The target is N-acetylglutamate synthase from Robiginitomaculaceae, possibly a single domain of it.

Target sequence: MKLSLDNRVFIPVENSDNGVVSSKTRFHFWQQGIVFYADYFGGDVREGHIIGQFNDNGHGEMLYHCLTTDRDLKAGKATAKFSENQDGRLVMDLDWQWISGDESQGVSRYEEITDQELMKCPVP

Starting binder sequence: GVEELRRKYGGTSVGHIFLIPKFLLARLLRESLEKMEGKSKEEKEKIKEEARKTAEEKINTVFEIHKEYITKEQQKEIKEALMKAFNEVLAEV

Predicted starting complex, target first:
Amino acid sequence: MKLSLDNRVFIPVENSDNGVVSSKTRFHFWQQGIVFYADYFGGDVREGHIIGQFNDNGHGEMLYHCLTTDRDLKAGKATAKFSENQDGRLVMDLDWQWISGDESQGVSRYEEITDQELMKCPVP
Amino acid sequence: GVEELRRKYGGTSVGHIFLIPKFLLARLLRESLEKMEGKSKEEKEKIKEEARKTAEEKINTVFEIHKEYITKEQQKEIKEALMKAFNEVLAEV
Repeated sequence: MKLSLDNRVFIPVENSDNGVVSSKTRFHFWQQGIVFYADYFGGDVREGHIIGQFNDNGHGEMLYHCLTTDRDLKAGKATAKFSENQDGRLVMDLDWQWISGDESQGVSRYEEITDQELMKCPVP
Repeated sequence: GVEELRRKYGGTSVGHIFLIPKFLLARLLRESLEKMEGKSKEEKEKIKEEARKTAEEKINTVFEIHKEYITKEQQKEIKEALMKAFNEVLAEV
């Protein structure tokens, strides 16, 4: 494994209509070996957490859950593929499915951001 | 502390402004711990002091950017909680 998610922050830039995240949602990842973790918040997400791991082909697999601002509990699973954009920033493409609720599926794309961009995160 | 603020402000605009610097400080703390690996006690203390200064600067910058949504009293409360937690982790190293 050559890719590291450690200490990286992402925002969603594309998402299916049935997701709860938005451009206001921020994800902070960290990593220990092949296992990675994240915290996320913003938009409709009051508090969210991820645990995942890299598989042998360099893709990720993860479970995520959150408490929404409306106090709903949601959980889902995803696989992740990684690439770099032309600025050299990490891009994460998720293929996800809710385990809770209607169990619907979707796709989303996330891009890495800087501390300066994180500081300017919109407030609802 | 930090956990109490998450409950108090969770789901609000102030809660989001609280969580932005929390992420920034978590990132800074992880970077600082990595820098201190294998350093002398004197070198670690210098890195810690620089980290504390940077943490306060990042918190203040976030509050200035979002000053329309957060009172000075809330800023003080949040900054104290974040710096206390940050300093507690640094003290263990």

All structures and binding outcomes here are computed predictions, and none has been checked by experiment.

## Trial 1: positions 19, 24 and 27

Taken as a set, L19→F + L24→W + R27→L is predicted to disfavor binding strongly. In the starting binder, L19 rests on the target's F41, and L24 lies against its D115, L118 and M119. Binder R27 hydrogen-bonds to the target's N7 and forms a salt bridge with its D115, which leucine cannot do. The variant has no reliable placement on the target, so the cause stays open and the starting design remains the running best.

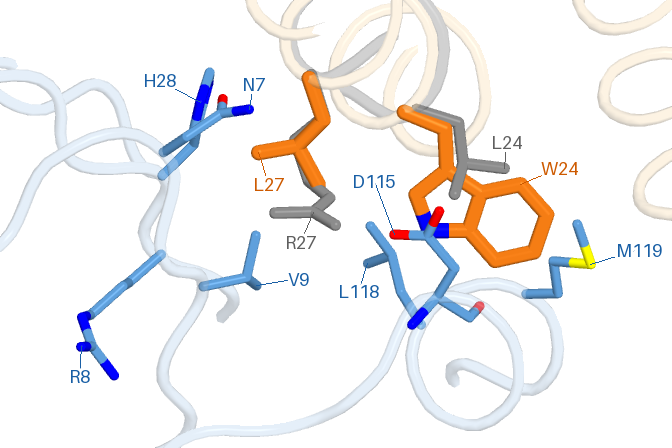
R27→L and L24→W overlaid on the earlier pose near target N7, D115, L118 and M119, with old side chains gray, new ones orange and target residues blue. Each close-up shows one of several predicted models, with close polar atoms joined by dashes; the text counts only contacts that most of the models share.

## Trial 2: positions 27 and 66

The computed read on R27→M + H66→Q is a large loss in affinity. Methionine keeps much of arginine's length but has no charge to offer the target's D115. The binder also gives up H66, which hydrogen-bonds to the backbone of target M119 and touches V123. No dependable pose emerges, and either change could be responsible.

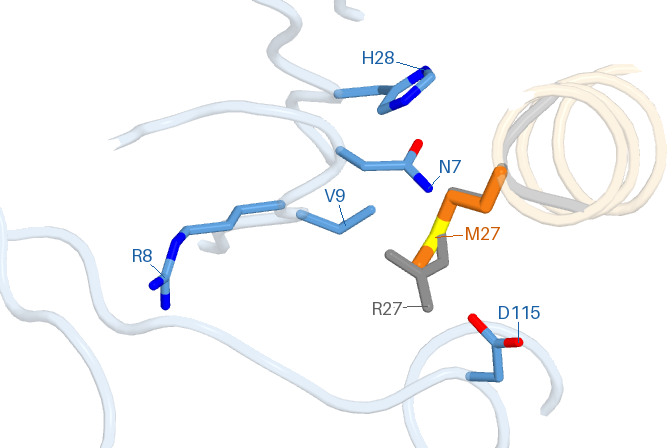
R27→M overlaid on the earlier pose, with target N7, V9, H28 and D115.

## Trial 3: position 19

Should the binder carry L19→K, its predicted affinity falls sharply. The lysine trades leucine's contact with the target's F41 for a salt bridge to its D39. The binder shifts, its I20 also leaves F41, and its R6 separates from the target's E47. The new charge pair seems a poor substitute for nonpolar cover over an aromatic ring.

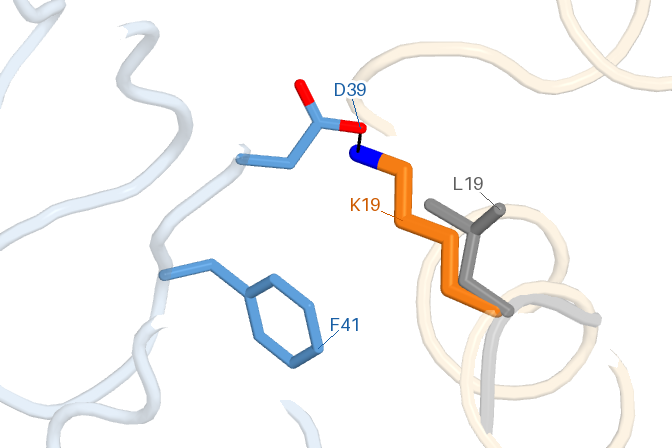
L19→K with the old binder overlaid on the new pose, beside target D39 and F41.

## Trial 4: positions 23 and 92

Following F23→M + E92→K, the modelled complex shows improved binding. Binder F23 lies on the target's R26, F27, H28, D39 and F41. Methionine keeps R26, H28 and F41 and reaches the nonpolar V9 and L118, perhaps because a flexible chain fits here better than a rigid ring. Binder position 92 has no lasting target contact in either form, so M23 is the likelier contributor, though it is not tested alone. Both changes enter the running best.

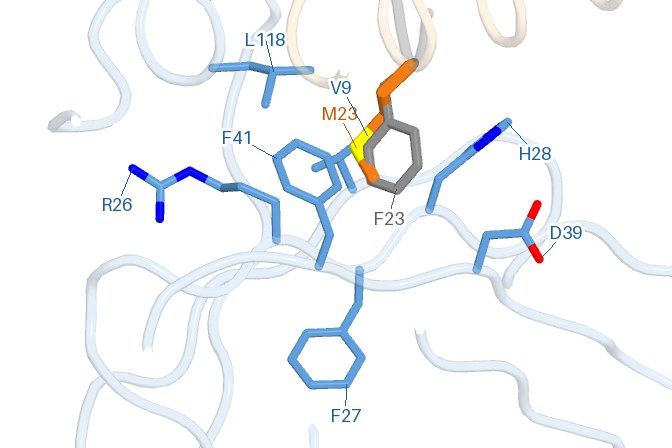
F23→M among target V9, R26, H28, F41 and L118.

## Trial 5: positions 17 and 24

Against the running best, the I17→L + L24→F variant is predicted to bind much more weakly. Binder I17 touches the target's V123, while L24 meets its helix at D115, L118 and M119. Both replacements stay hydrophobic, yet the variant finds no trustworthy pose. Shape may be the problem at either site.

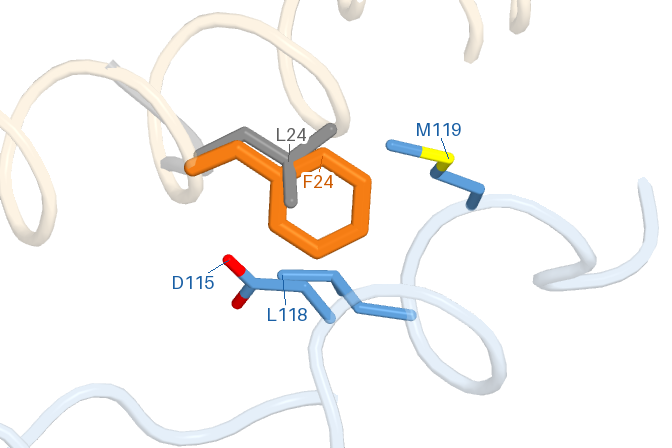
L24→F overlaid on the earlier pose, facing target D115, L118 and M119.

## Trial 6: positions 24, 30 and 69

For this target, L24→F + R30→L + Y69→L is computed to be highly unfavorable. Binder R30 pairs with the target's D6, lies against N7 and W30, and hydrogen-bonds to the backbone of Q31. Leucine cannot supply those polar links. The binder also loses the Y69 ring that touches target V123 and again carries an aromatic at 24. With no reliable pose, these effects cannot be separated.

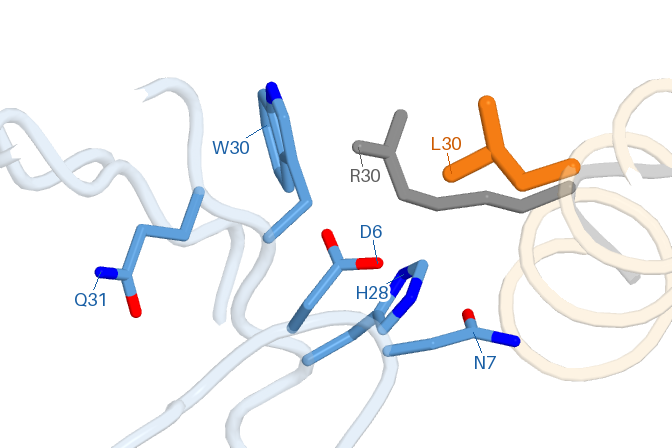
R30→L overlaid on the earlier pose, near target D6, N7, W30 and Q31.

## Trial 7: positions 30, 65 and 69

Taken together, R30→N + I65→Y + Y69→M appears in the model to disfavor binding heavily. The short, neutral asparagine only grazes the target's D6 and N7, losing arginine's salt bridge and hydrogen bond. Binder position 65 moves from target M119 to K120, M69 keeps the contact with target V123, and the whole binder shifts. Weaker anchoring at 30 is one plausible cause.

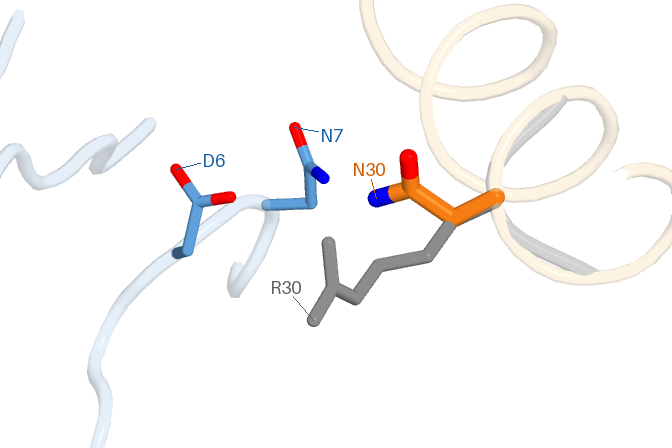
R30→N with the old binder overlaid on the new pose, beside target D6 and N7.

## Trial 8: positions 27 and 30

The prediction for R27→Y + R30→E is a steep loss in affinity. The pair removes the binder arginines that bridge to the target's D115 and D6, and glutamate would put a negative charge near D6. No credible pose is found, consistent with these acidic residues needing positive partners.

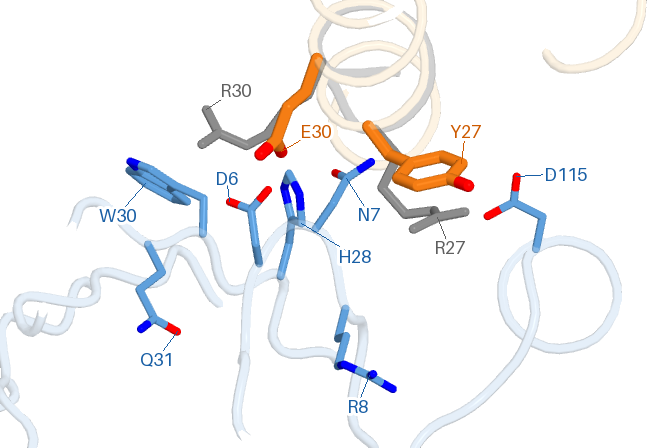
R27→Y and R30→E overlaid on the earlier pose, with target D6, N7, W30 and D115.

## Trial 9: position 58

With K58→R, the binder's affinity is expected to drop a long way. Its K58 forms a salt bridge with the target's D115 and lies against M119. Arginine preserves the charge, yet the variant has no dependable pose. Its broader tip may fit poorly, but the contacts do not settle this.

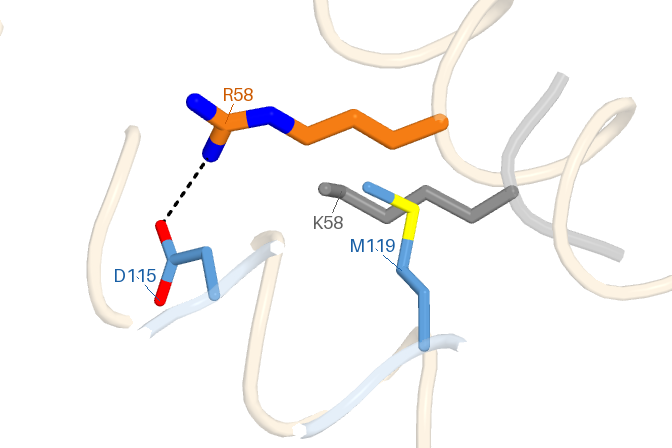
K58→R beside target D115 and M119.

## Trial 10: position 10

After G10→D, the complex shows greatly impaired binding in the model. Binder G10 sits in a loop and just brushes the target's R46. Aspartate makes no lasting contact, while binder R6 loses target E47 and binder R30 loses some contact with target D6. The loop may need glycine's backbone freedom, since the small local contact hardly explains the result.

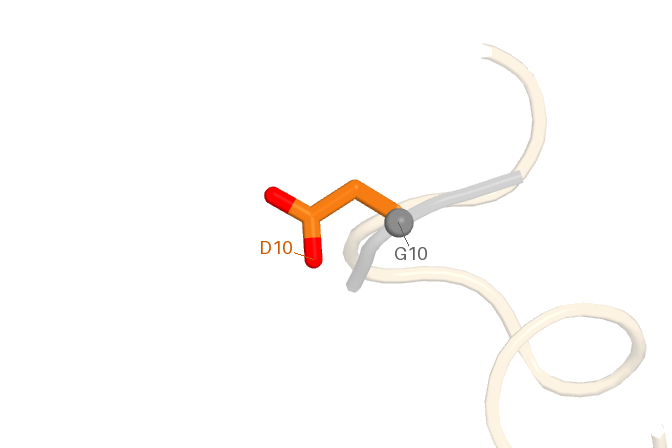
G10→D with the old binder overlaid on the new pose and no target residue close enough to draw.

## Trial 11: position 16

Compared with the running best, the H16→R variant is predicted to bind far more weakly. Binder H16 touches the target's P124. Arginine reaches further, touching F41 and making backbone hydrogen bonds with target R26, R46 and V123, while binder M23 loses target R26. The added contacts bring a positive charge near two target arginines, which may outweigh them.

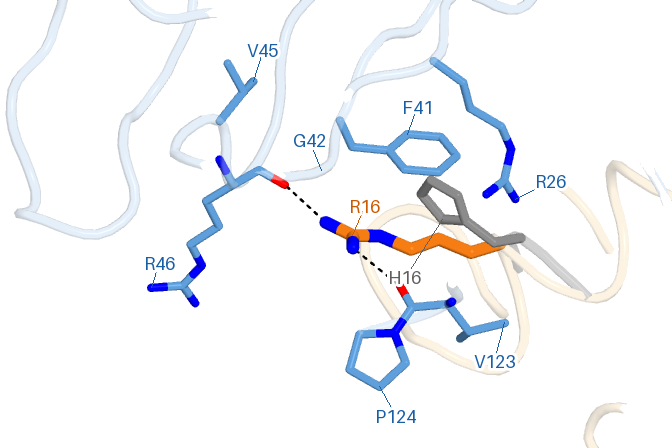
H16→R with the old binder overlaid on the new pose, among target R26, F41, R46, V123 and P124.

## Trial 12: positions 10 and 19

G10→H + L19→F is modelled as very unfavorable for this target. Neither new side chain holds a target contact, so the leucine's packing on target F41 goes unreplaced. The binder shifts, and its M23 leaves target R26. Both the altered loop and the bulkier residue at 19 are possible causes.

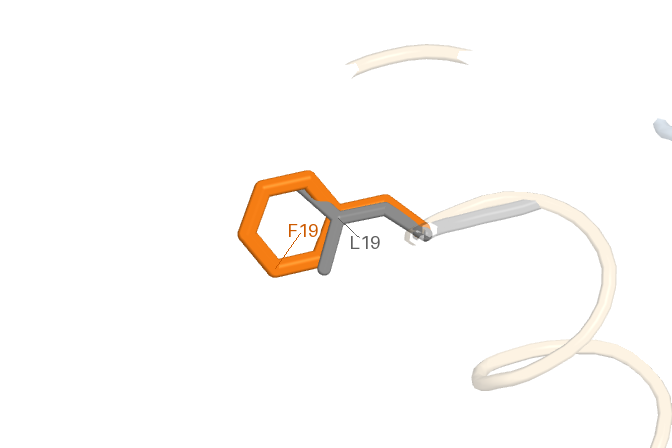
L19→F with the old binder overlaid on the new pose and no target residue close enough to draw.

## Trial 13: position 16

Taken on its own, H16→E is predicted to favor binding. In place of histidine's contact with target P124, glutamate forms a salt bridge with the target's R26 and touches V123. Binder E3 and R6 also engage target R46, and R6 lets go of target E47, so that earlier pairing looks dispensable. Set beside arginine at the same position, the result suggests that this patch prefers negative charge. E16 joins the running best.

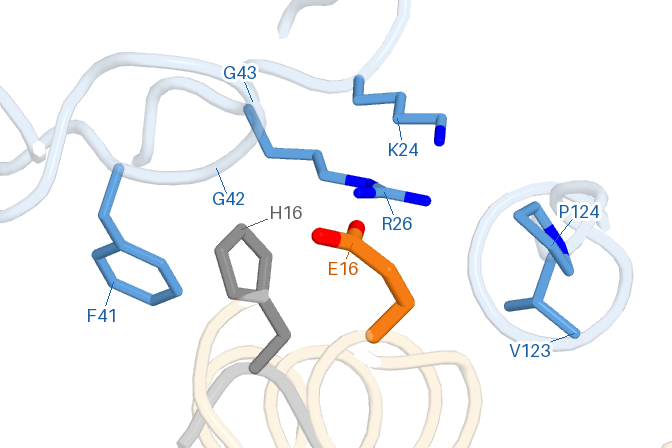
H16→E near target K24, R26, V123 and P124.

## Trial 14: position 44

The computed read on K44→R is no real difference in affinity. Neither side chain at this site on the binder's third helix keeps a target contact, and the charge is unchanged. The running best retains K44.

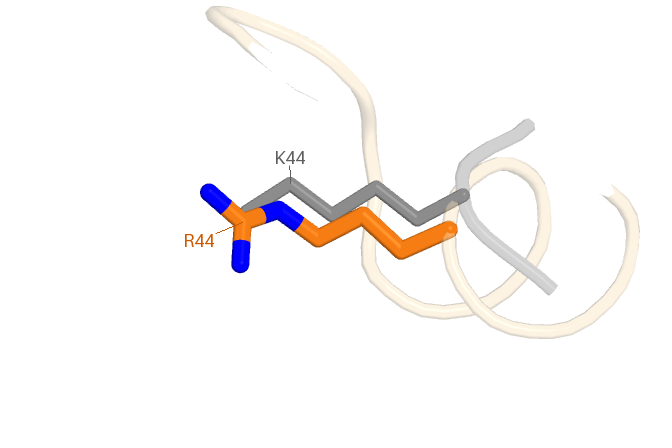
K44→R, with no target residue close enough to draw.

## Trial 15: positions 1, 21 and 58

If the binder carries G1→S + P21→I + K58→L, its predicted affinity rises. L58 gives up lysine's salt bridge to the target's D115 but stays against M119, a natural partner for a nonpolar side chain. Binder positions 1 and 21 have no lasting target contact, though replacing proline may steady the second helix. Binder S13 gains a hydrogen bond to the backbone of target V123. No single change can be credited, and all three are carried forward.

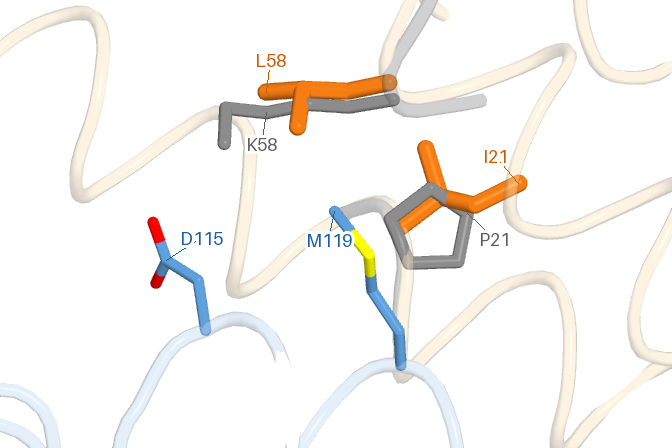
K58→L and P21→I, shown with target D115 and M119.

## Trial 16: position 27

Following R27→T, modelled binding is severely impaired. Threonine only skims the target's N7 and D115, where arginine makes hydrogen bonds and a salt bridge and also touches V9. Binder E3 and R6 lose their links to target R46 as well. This single change supports the inference that position 27 needs arginine's reach and charge.

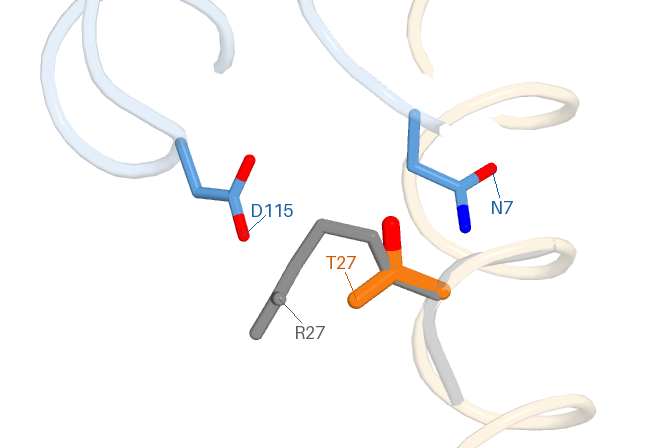
R27→T with the old binder overlaid on the new pose, beside target N7 and D115.

## Trial 17: positions 16, 30 and 86

Next to the running best, E16→Y + R30→K + F86→L is predicted to bind much more weakly. Tyrosine hydrogen-bonds to the target's R26 and the backbone of K24, but cannot keep glutamate's salt bridge. Binder K30 still pairs with target D6 but loses W30 and Q31. Binder position 86 has no steady target contact, so any effect there is probably on the fold. The contributions cannot be separated, and none of the changes is kept.

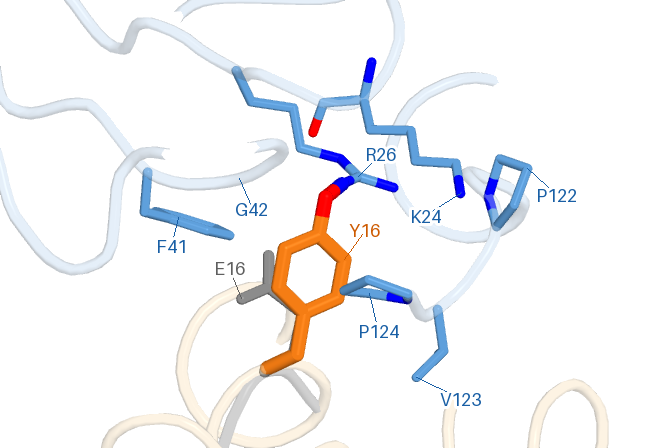
E16→Y with the old binder overlaid on the new pose, among target K24, R26, G42, V123 and P124.

## The final design and what the target wants

The best design overall comes from trial 15 and carries G1→S + H16→E + P21→I + F23→M + K58→L + E92→K. It is predicted to bind far better than the start, with a confidently modelled interface.

Final binder sequence: SVEELRRKYGGTSVGEIFLIIKMLLARLLRESLEKMEGKSKEEKEKIKEEARKTAEELINTVFEIHKEYITKEQQKEIKEALMKAFNEVLAKV

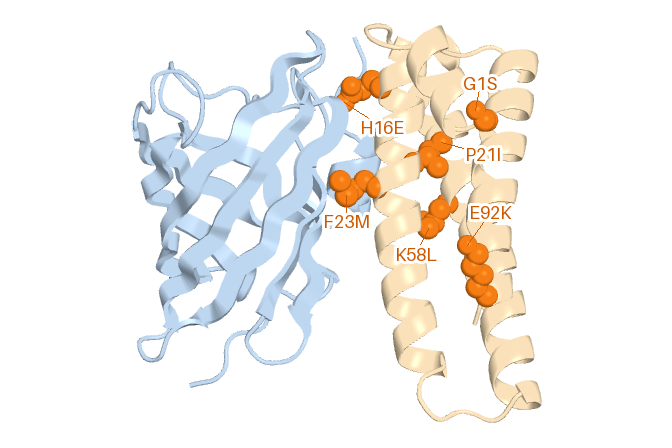
The final complex, with the target pale blue, the binder pale orange and side chains that differ from the start as orange spheres.

The predictions favor a nonpolar center flanked by matched charges, mostly on the binder's second helix. R27 should stay to engage the target's N7 and D115, and position 16 is best served by glutamate facing target R26. Arginine also looks preferable at 30, against target D6, W30 and Q31, although it is only ever replaced alongside other changes.

Between these, the favored side chains are aliphatic: binder L19 on target F41, M23 across target V9, H28, F41 and L118, and L24 against target L118 and M119. From the third helix, L58, V62 and I65 cover target M119, while H66 bonds to its backbone and joins Y69 on target V123.

The predictions argue against positive charge at binder positions 16 and 19, arginine at 58, and replacing the loop's G10. Aromatics at 19 and 24 also fare badly, though only in combinations. Keeping a charge or adding contacts does not guarantee better predicted binding, as the side chain must also suit its site in shape and chemistry.